Mutating a minibinder against Protein MIX23

The target was Protein MIX23 from Strongyloidea.

Target sequence: MSSSAQVDCKDLAAFMTRLGALRKADDSVIIELNDALPTQSFHPKNSRATCEHVGKRLAELQLERIALIERCLSENQQQENSVPQGTMEARLLRNTIRQIRAEFEVEEIIGARTRKAVDERCGKIF

Starting binder: QNFDFASDEDFRHFAFELLKEALETGRVREAERQLRAYVAEYERRGDEEKHEAATRYAGVAAFIQ

Structure prediction before any mutation:
Amino acid sequence: MSSSAQVDCKDLAAFMTRLGALRKADDSVIIELNDALPTQSFHPKNSRATCEHVGKRLAELQLERIALIERCLSENQQQENSVPQGTMEARLLRNTIRQIRAEFEVEEIIGARTRKAVDERCGKIF
Amino acid sequence: QNFDFASDEDFRHFAFELLKEALETGRVREAERQLRAYVAEYERRGDEEKHEAATRYAGVAAFIQ
């Protein structure tokens, strides 16, 4: 089930909860990597295939998080465009948009941490 | 320790770069401590937007450890 298709982007708390769940999903993939590598570290070719699979899974998870952020940013921006400036609704929408935009920067840090964890166990795969 | 940023965006950018560099150098615990000092100071000042940003990045620092 795609989580980005089901979140009500007008509900900032629901957005943040869903994004957080998707961020924690990286941990499960890293656990799978750790489970696969300790006994297979003596077989470099098998380790490379495992590392590439994990890397692809993590990239797919991040793409799902980015798609969620982009959708919710776009929907709130569209709603802001339909509301007169200077209203309380416009102010709340600007605040929501600012908070959603900040999550792109958080994604860069989380992605870097995930890549570092893979690199530490896999070396630089390439 | 400078707490006086020209804008909320300047502080958000500083906090992002601080944590990104800390991750690259392996000093994430130190960065979290520094970010929590910003959380405390902006709470004391009532600076809601900088407090929110500092809290966000302190939380990220804890999460990535």

Every structure and outcome described here was computed, and none was measured.

Trial 1. The F16M and L23A variant was, by the model's reckoning, a weaker binder than the start. In the binder's first helix, F16 had rested against target E105, E108 and I109, while L23 met target A112 and R113 and made a backbone hydrogen bond with K116. The variant could not be placed reliably, so lost packing was only a possible cause.

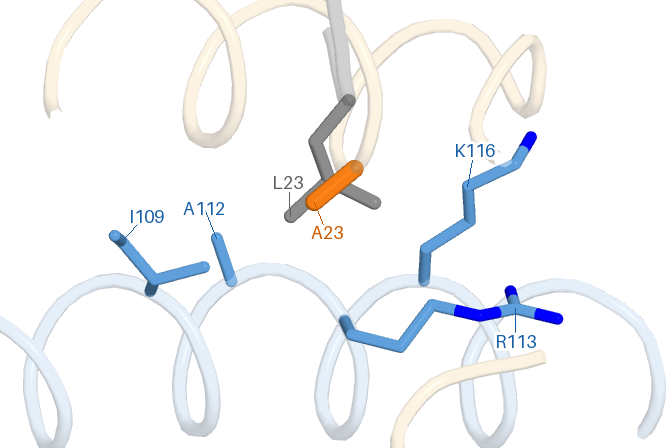
L23A near target I109, A112, R113 and K116, with the old side chain gray, the new one orange and target residues blue. The close-ups each come from a single predicted structure, whose polar contacts are dashed; the text counts only contacts that most of the models share.

Trial 2. When introduced into the starting binder, V60K and I64M greatly impaired predicted binding. In the binder's third helix, V60 had covered target V106 and I109, and I64 had touched target R113. No dependable pose emerged, but a charged lysine would plausibly suit that greasy patch poorly.

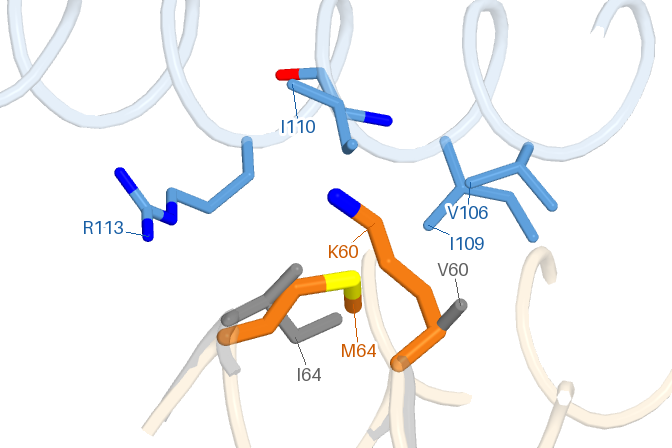
V60K and I64M laid onto the earlier pose, beside target V106, I109, I110 and R113.

Trial 3. Consider L23A with I64R. Relative to the start, predicted affinity fell sharply. Both original side chains had leaned on target R113. The new arrangement was uncertain, though alanine offers less surface and arginine might repel that target arginine.

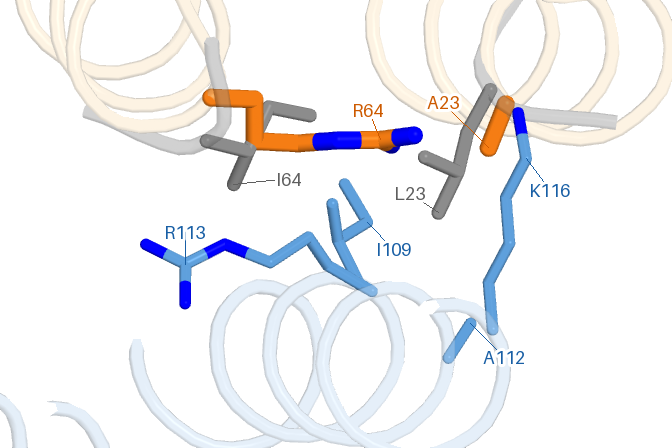
I64R and L23A laid onto the earlier pose, beside target A112, R113 and K116.

Trial 4. With Y57F and F63Y, modelled binding improved greatly, giving a new best design so far. Binder Y57 had hydrogen-bonded to target E105 and touched I109, whereas F57 only grazed E105. Binder F63 had contacted target R23, K24, I110 and R113; Y63 kept I110 and hydrogen-bonded to the R23 backbone. A hydroxyl may have been better accommodated at 63 than at 57, but neither mutation was tested alone.

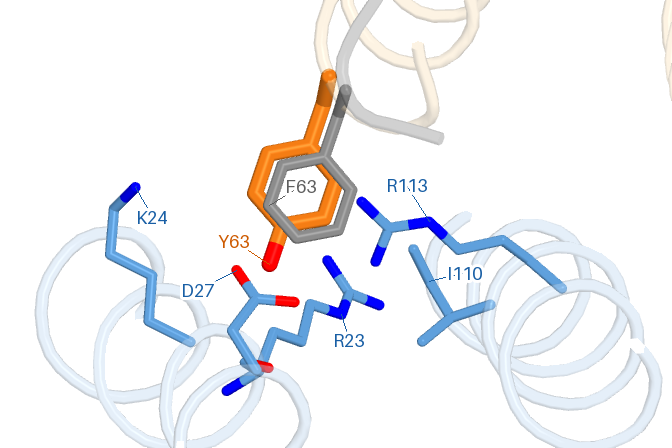
F63Y among target R23, K24, D27, I110 and R113.

Trial 5. In complex with the target, K20L with E52Q was predicted to enhance affinity, and both were carried forward. Binder L20 lay against target I109 as lysine had, without bringing a charge to that nonpolar surface. Binder Q52 still touched target Q99 but exchanged a salt bridge with R98 for hydrogen bonds to N95 and R98. Salt bridges also appeared from binder D8 to target R98 and binder R12 to target E105, so the benefit may have been partly indirect.

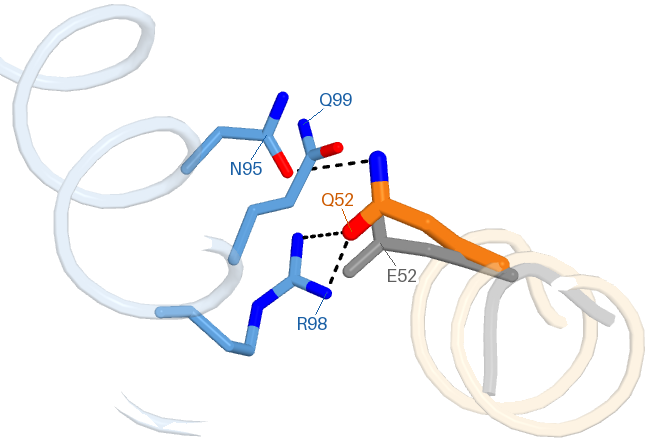
E52Q beside target N95, R98 and Q99.

Trial 6. The F57Y and A58L variant was computed to be a far weaker binder than the best design so far. Binder F57 now sat against target I109, while binder A58 had no stable contact. Without a reliable pose, the effects of the restored hydroxyl and the bulkier neighbour remained unexplained.

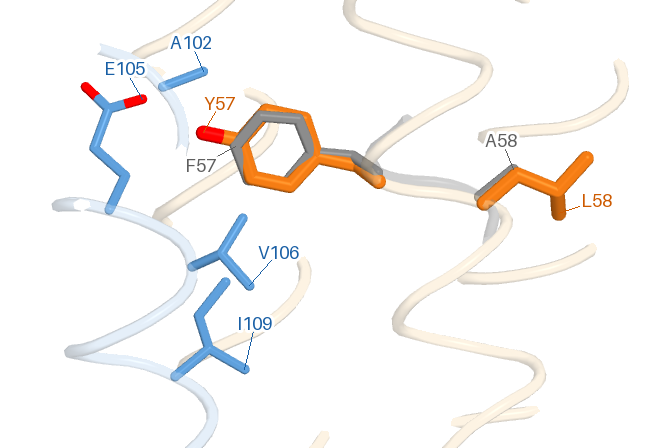
F57Y and A58L laid onto the earlier pose, near target E105, V106 and I109.

Trial 7. When introduced together, E49Y and Q52I severely impaired predicted binding. Binder Y49 still touched target R98, but I52 lost the glutamine's contacts with target N95, R98 and Q99, and binder L20 left target I109. Isoleucine's side chain cannot form hydrogen bonds, a likely handicap in this polar region.

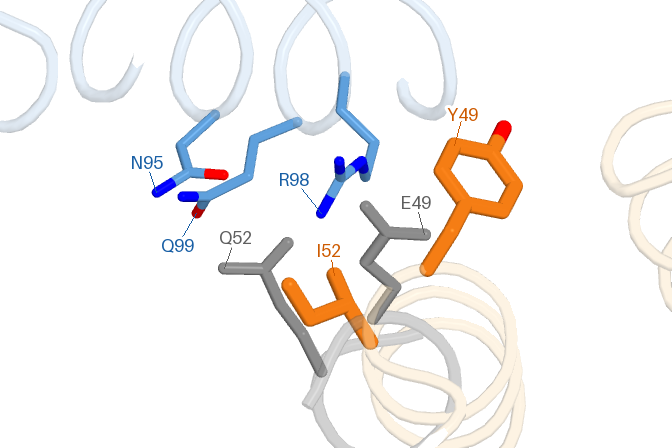
Q52I and E49Y beside target N95, R98 and Q99.

Trial 8. Consider E49A with F57L. Expected affinity dropped far below that of the best design so far. Binder A49 no longer reached target R98, and L57 only brushed target I109. The bridge from binder D8 to target R98 also disappeared. The smaller side chains may have left the interface underfilled.

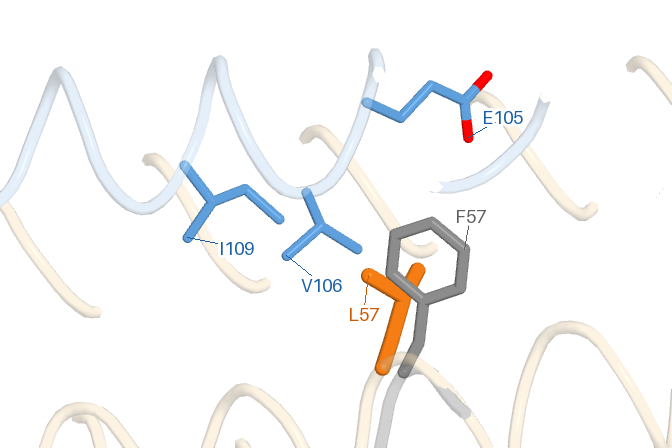
F57L near target E105, V106 and I109.

Trial 9. With D8E and E49Q, predicted binding held about steady, and neither was kept. Binder E8 touched target R98 without the aspartate's salt bridge, Q49 stayed against R98, and binder Q52 lost its hydrogen bond to it. Those particular bonds therefore seemed dispensable.

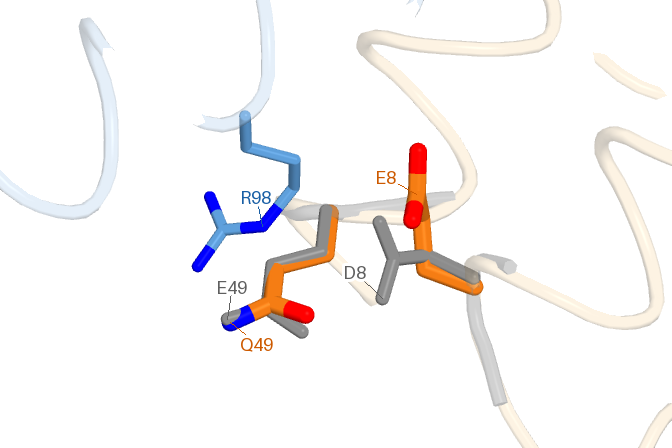
E49Q and D8E around target R98.

Trial 10. For the modelled complex, E24Q with F57V was a strongly affinity-reducing change. Binder E24 had only skimmed target K116, whereas F57 had pressed against target I109. Losing the ring was the likelier cause, though no trustworthy pose was available to check.

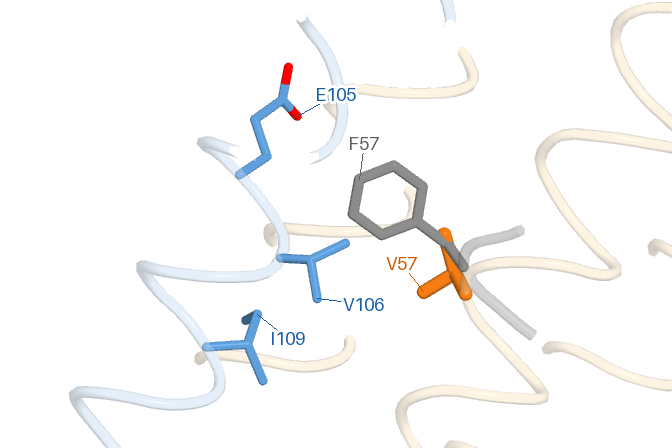
F57V near target E105, V106 and I109.

Trial 11. By the model's reckoning, the D8S and Q52D variant bound far more weakly than the best design so far. Binder D8 had paired with target R98, and Q52 had hydrogen-bonded to target N95 and R98. The variant's placement was unresolved, but its shorter side chains might have fallen short of these partners.

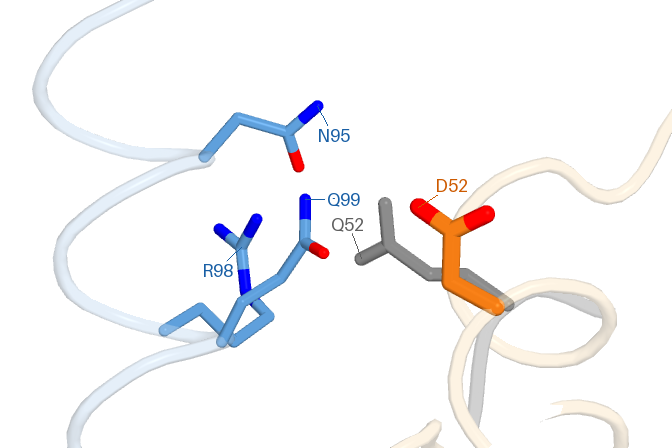
Q52D beside target N95, R98 and Q99.

Trial 12. When introduced into this binder, L20F and Y63E greatly impaired computed binding. Binder position 20 shifted from target I109 to A112, and E63 lost the tyrosine's hold on target I110, a poor partner for a carboxylate. Binder D8 and R12 also lost their salt bridges, suggesting a wider disturbance.

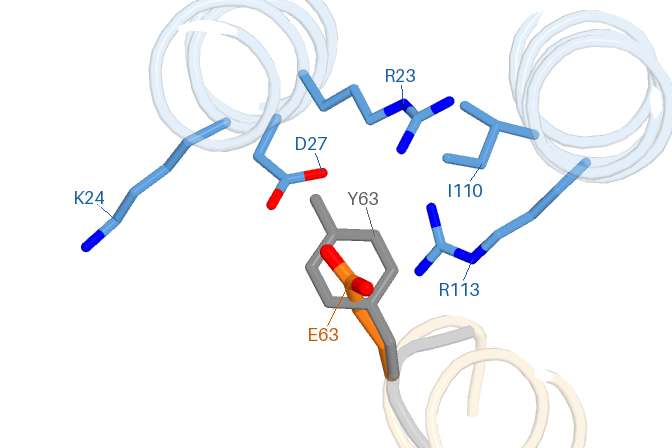
Y63E among target R23, K24, D27, I110 and R113.

Trial 13. Consider E49D with R56Y. Relative to the best design so far, predicted affinity was much lower. Binder E49 had touched target R98, and R56 had formed a salt bridge with target E103 despite lying near the like-charged target R23. Tyrosine cannot replace that bridge, a possible explanation in the absence of a reliable pose.

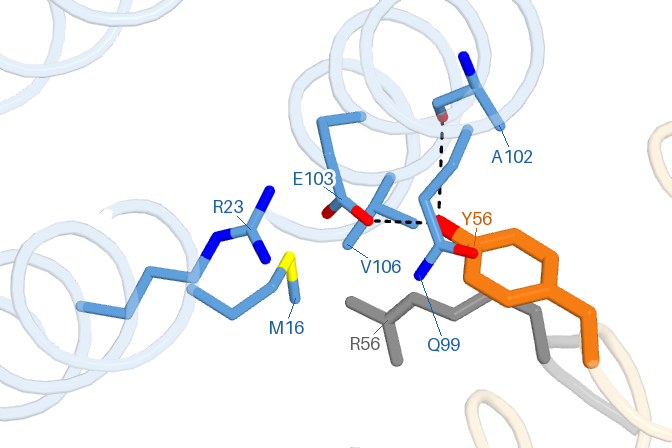
R56Y near target R23, A102, E103 and V106.

Trial 14. With D8E and I64V, modelled binding stayed about level, and the best design so far was retained. Binder E8 again traded the salt bridge with target R98 for simple contact. Binder V64 still touched target R113 but lost the backbone hydrogen bond there and the contact with I109. Binder L23 gained contact with target I109, perhaps compensating.

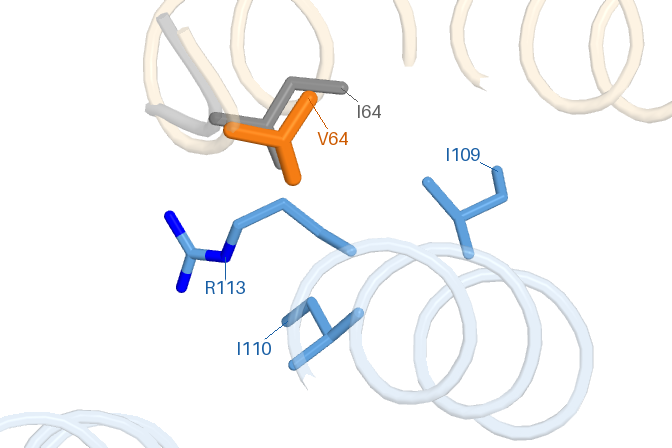
I64V beside target I109, I110 and R113.

Trial 15. For the bound complex, L23Y with F57W was predicted to reduce affinity greatly. Binder Y23 touched target A112, R113 and K116 without the earlier backbone hydrogen bond, and W57 spread from target I109 onto E105 and V106. Meanwhile binder D8 and R12 lost their salt bridges, and R12 approached the positive target R98. The larger rings may have gained local contact at the expense of overall fit.

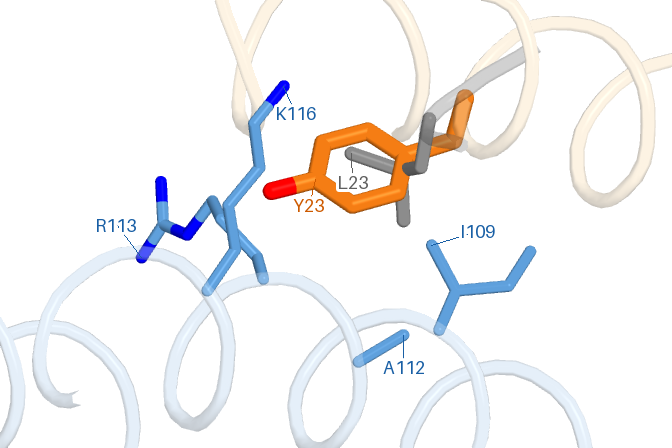
L23Y near target I109, A112, R113 and K116.

Trial 16. The H51L and I64L variant was, in the model, a far weaker binder than the best design so far. Binder position 51 had no stable target contact before or after, and L64 preserved the contacts with target I109 and R113. Local contacts did not explain the drop, although farther away binder D8 and Q52 lost their bonds to target R98, and binder R12 left target A102.

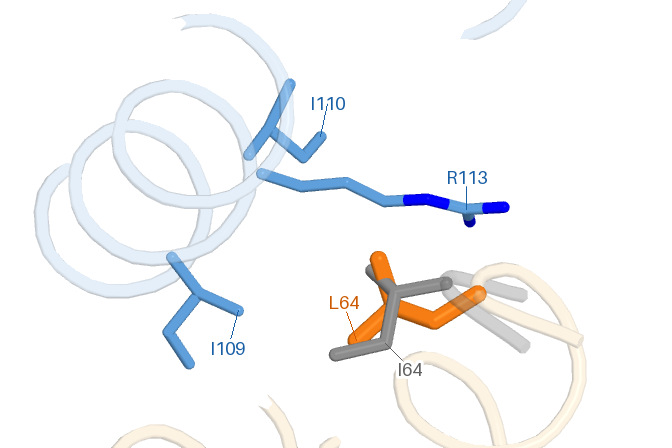
I64L beside target I109, I110 and R113.

Trial 17. When introduced together, E49R and Q52K severely impaired expected binding. Both original binder residues had engaged target R98. No dependable pose was found, but adding positive charges beside that arginine would plausibly cause repulsion.

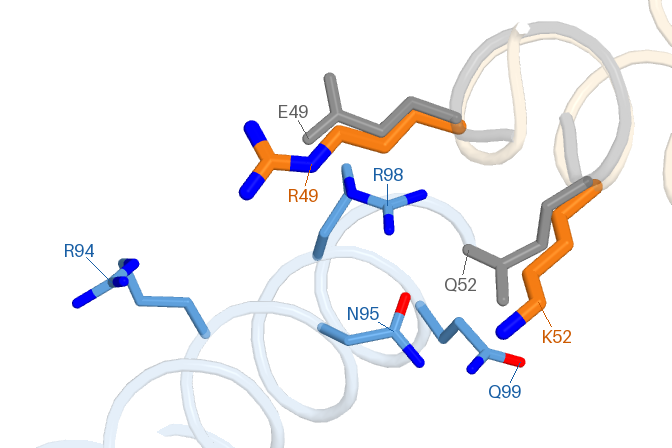
Q52K and E49R laid onto the earlier pose, near target R94, N95, R98 and Q99.

Trial 18. Consider D8E with F16R. Relative to the best design so far, predicted affinity rose, and both were kept. Binder R16 gave up target I109 but stayed against E105 and E108, adding a salt bridge to E108. Binder E8 touched target R98 without bridging it, binder F57 gained target E105, and binder L23 and Q52 lost hydrogen bonds to target K116 and R98, respectively. Earlier pairs containing D8E had been neutral, which pointed toward the arginine without isolating it.

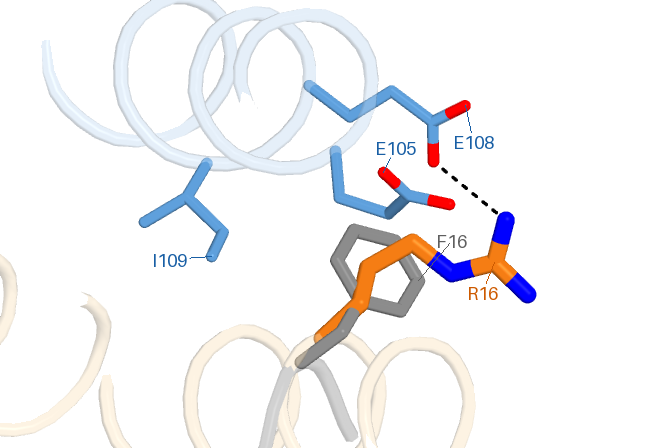
F16R beside target E105, E108 and I109.

The best design overall came from trial 18. It carried D8E, F16R, K20L, E52Q, Y57F and F63Y, and was predicted to bind far better than the start, with a confidently modelled interface.

Final binder: QNFDFASEEDFRHFARELLLEALETGRVREAERQLRAYVAEYERRGDEEKHQAATRFAGVAAYIQ

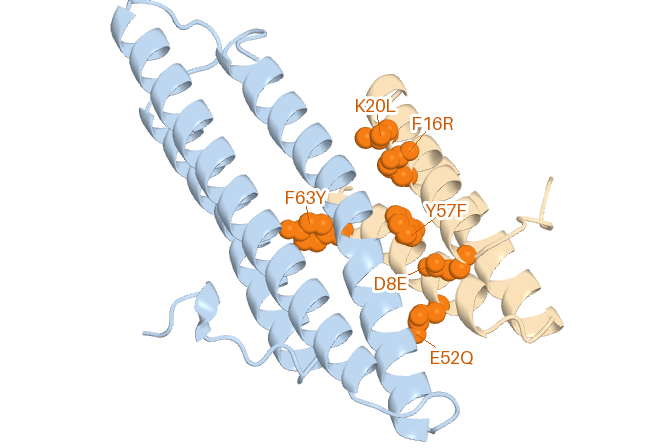
The whole final complex, with the target pale blue, the binder pale orange and side chains that differ from the start as orange spheres.

Against this target, the predictions favored a nonpolar centre: binder L19, L20, F57, V60 and I64 around target I109, with binder L23 on target A112 and R113 and binder Y63 on target I110. Fit appeared to matter more than bulk. Pairs replacing F57 with tyrosine, leucine, valine or tryptophan all fared far worse, while position 64 tolerated valine, which branches like isoleucine.

Around that centre, they favored complementary polar side chains: arginines at binder 12, 16 and 56 facing target E105, E108 and E103, respectively, a neutral glutamine at 52 reaching target N95, and acidic residues at 8 and 49 near target R98, with glutamine also tolerated at 49. They argued against charge at binder 60, 63 or 64, positive residues at 49 and 52, and alanine or tyrosine at 23. Because mutations always came in pairs, each single-position preference remains an inference.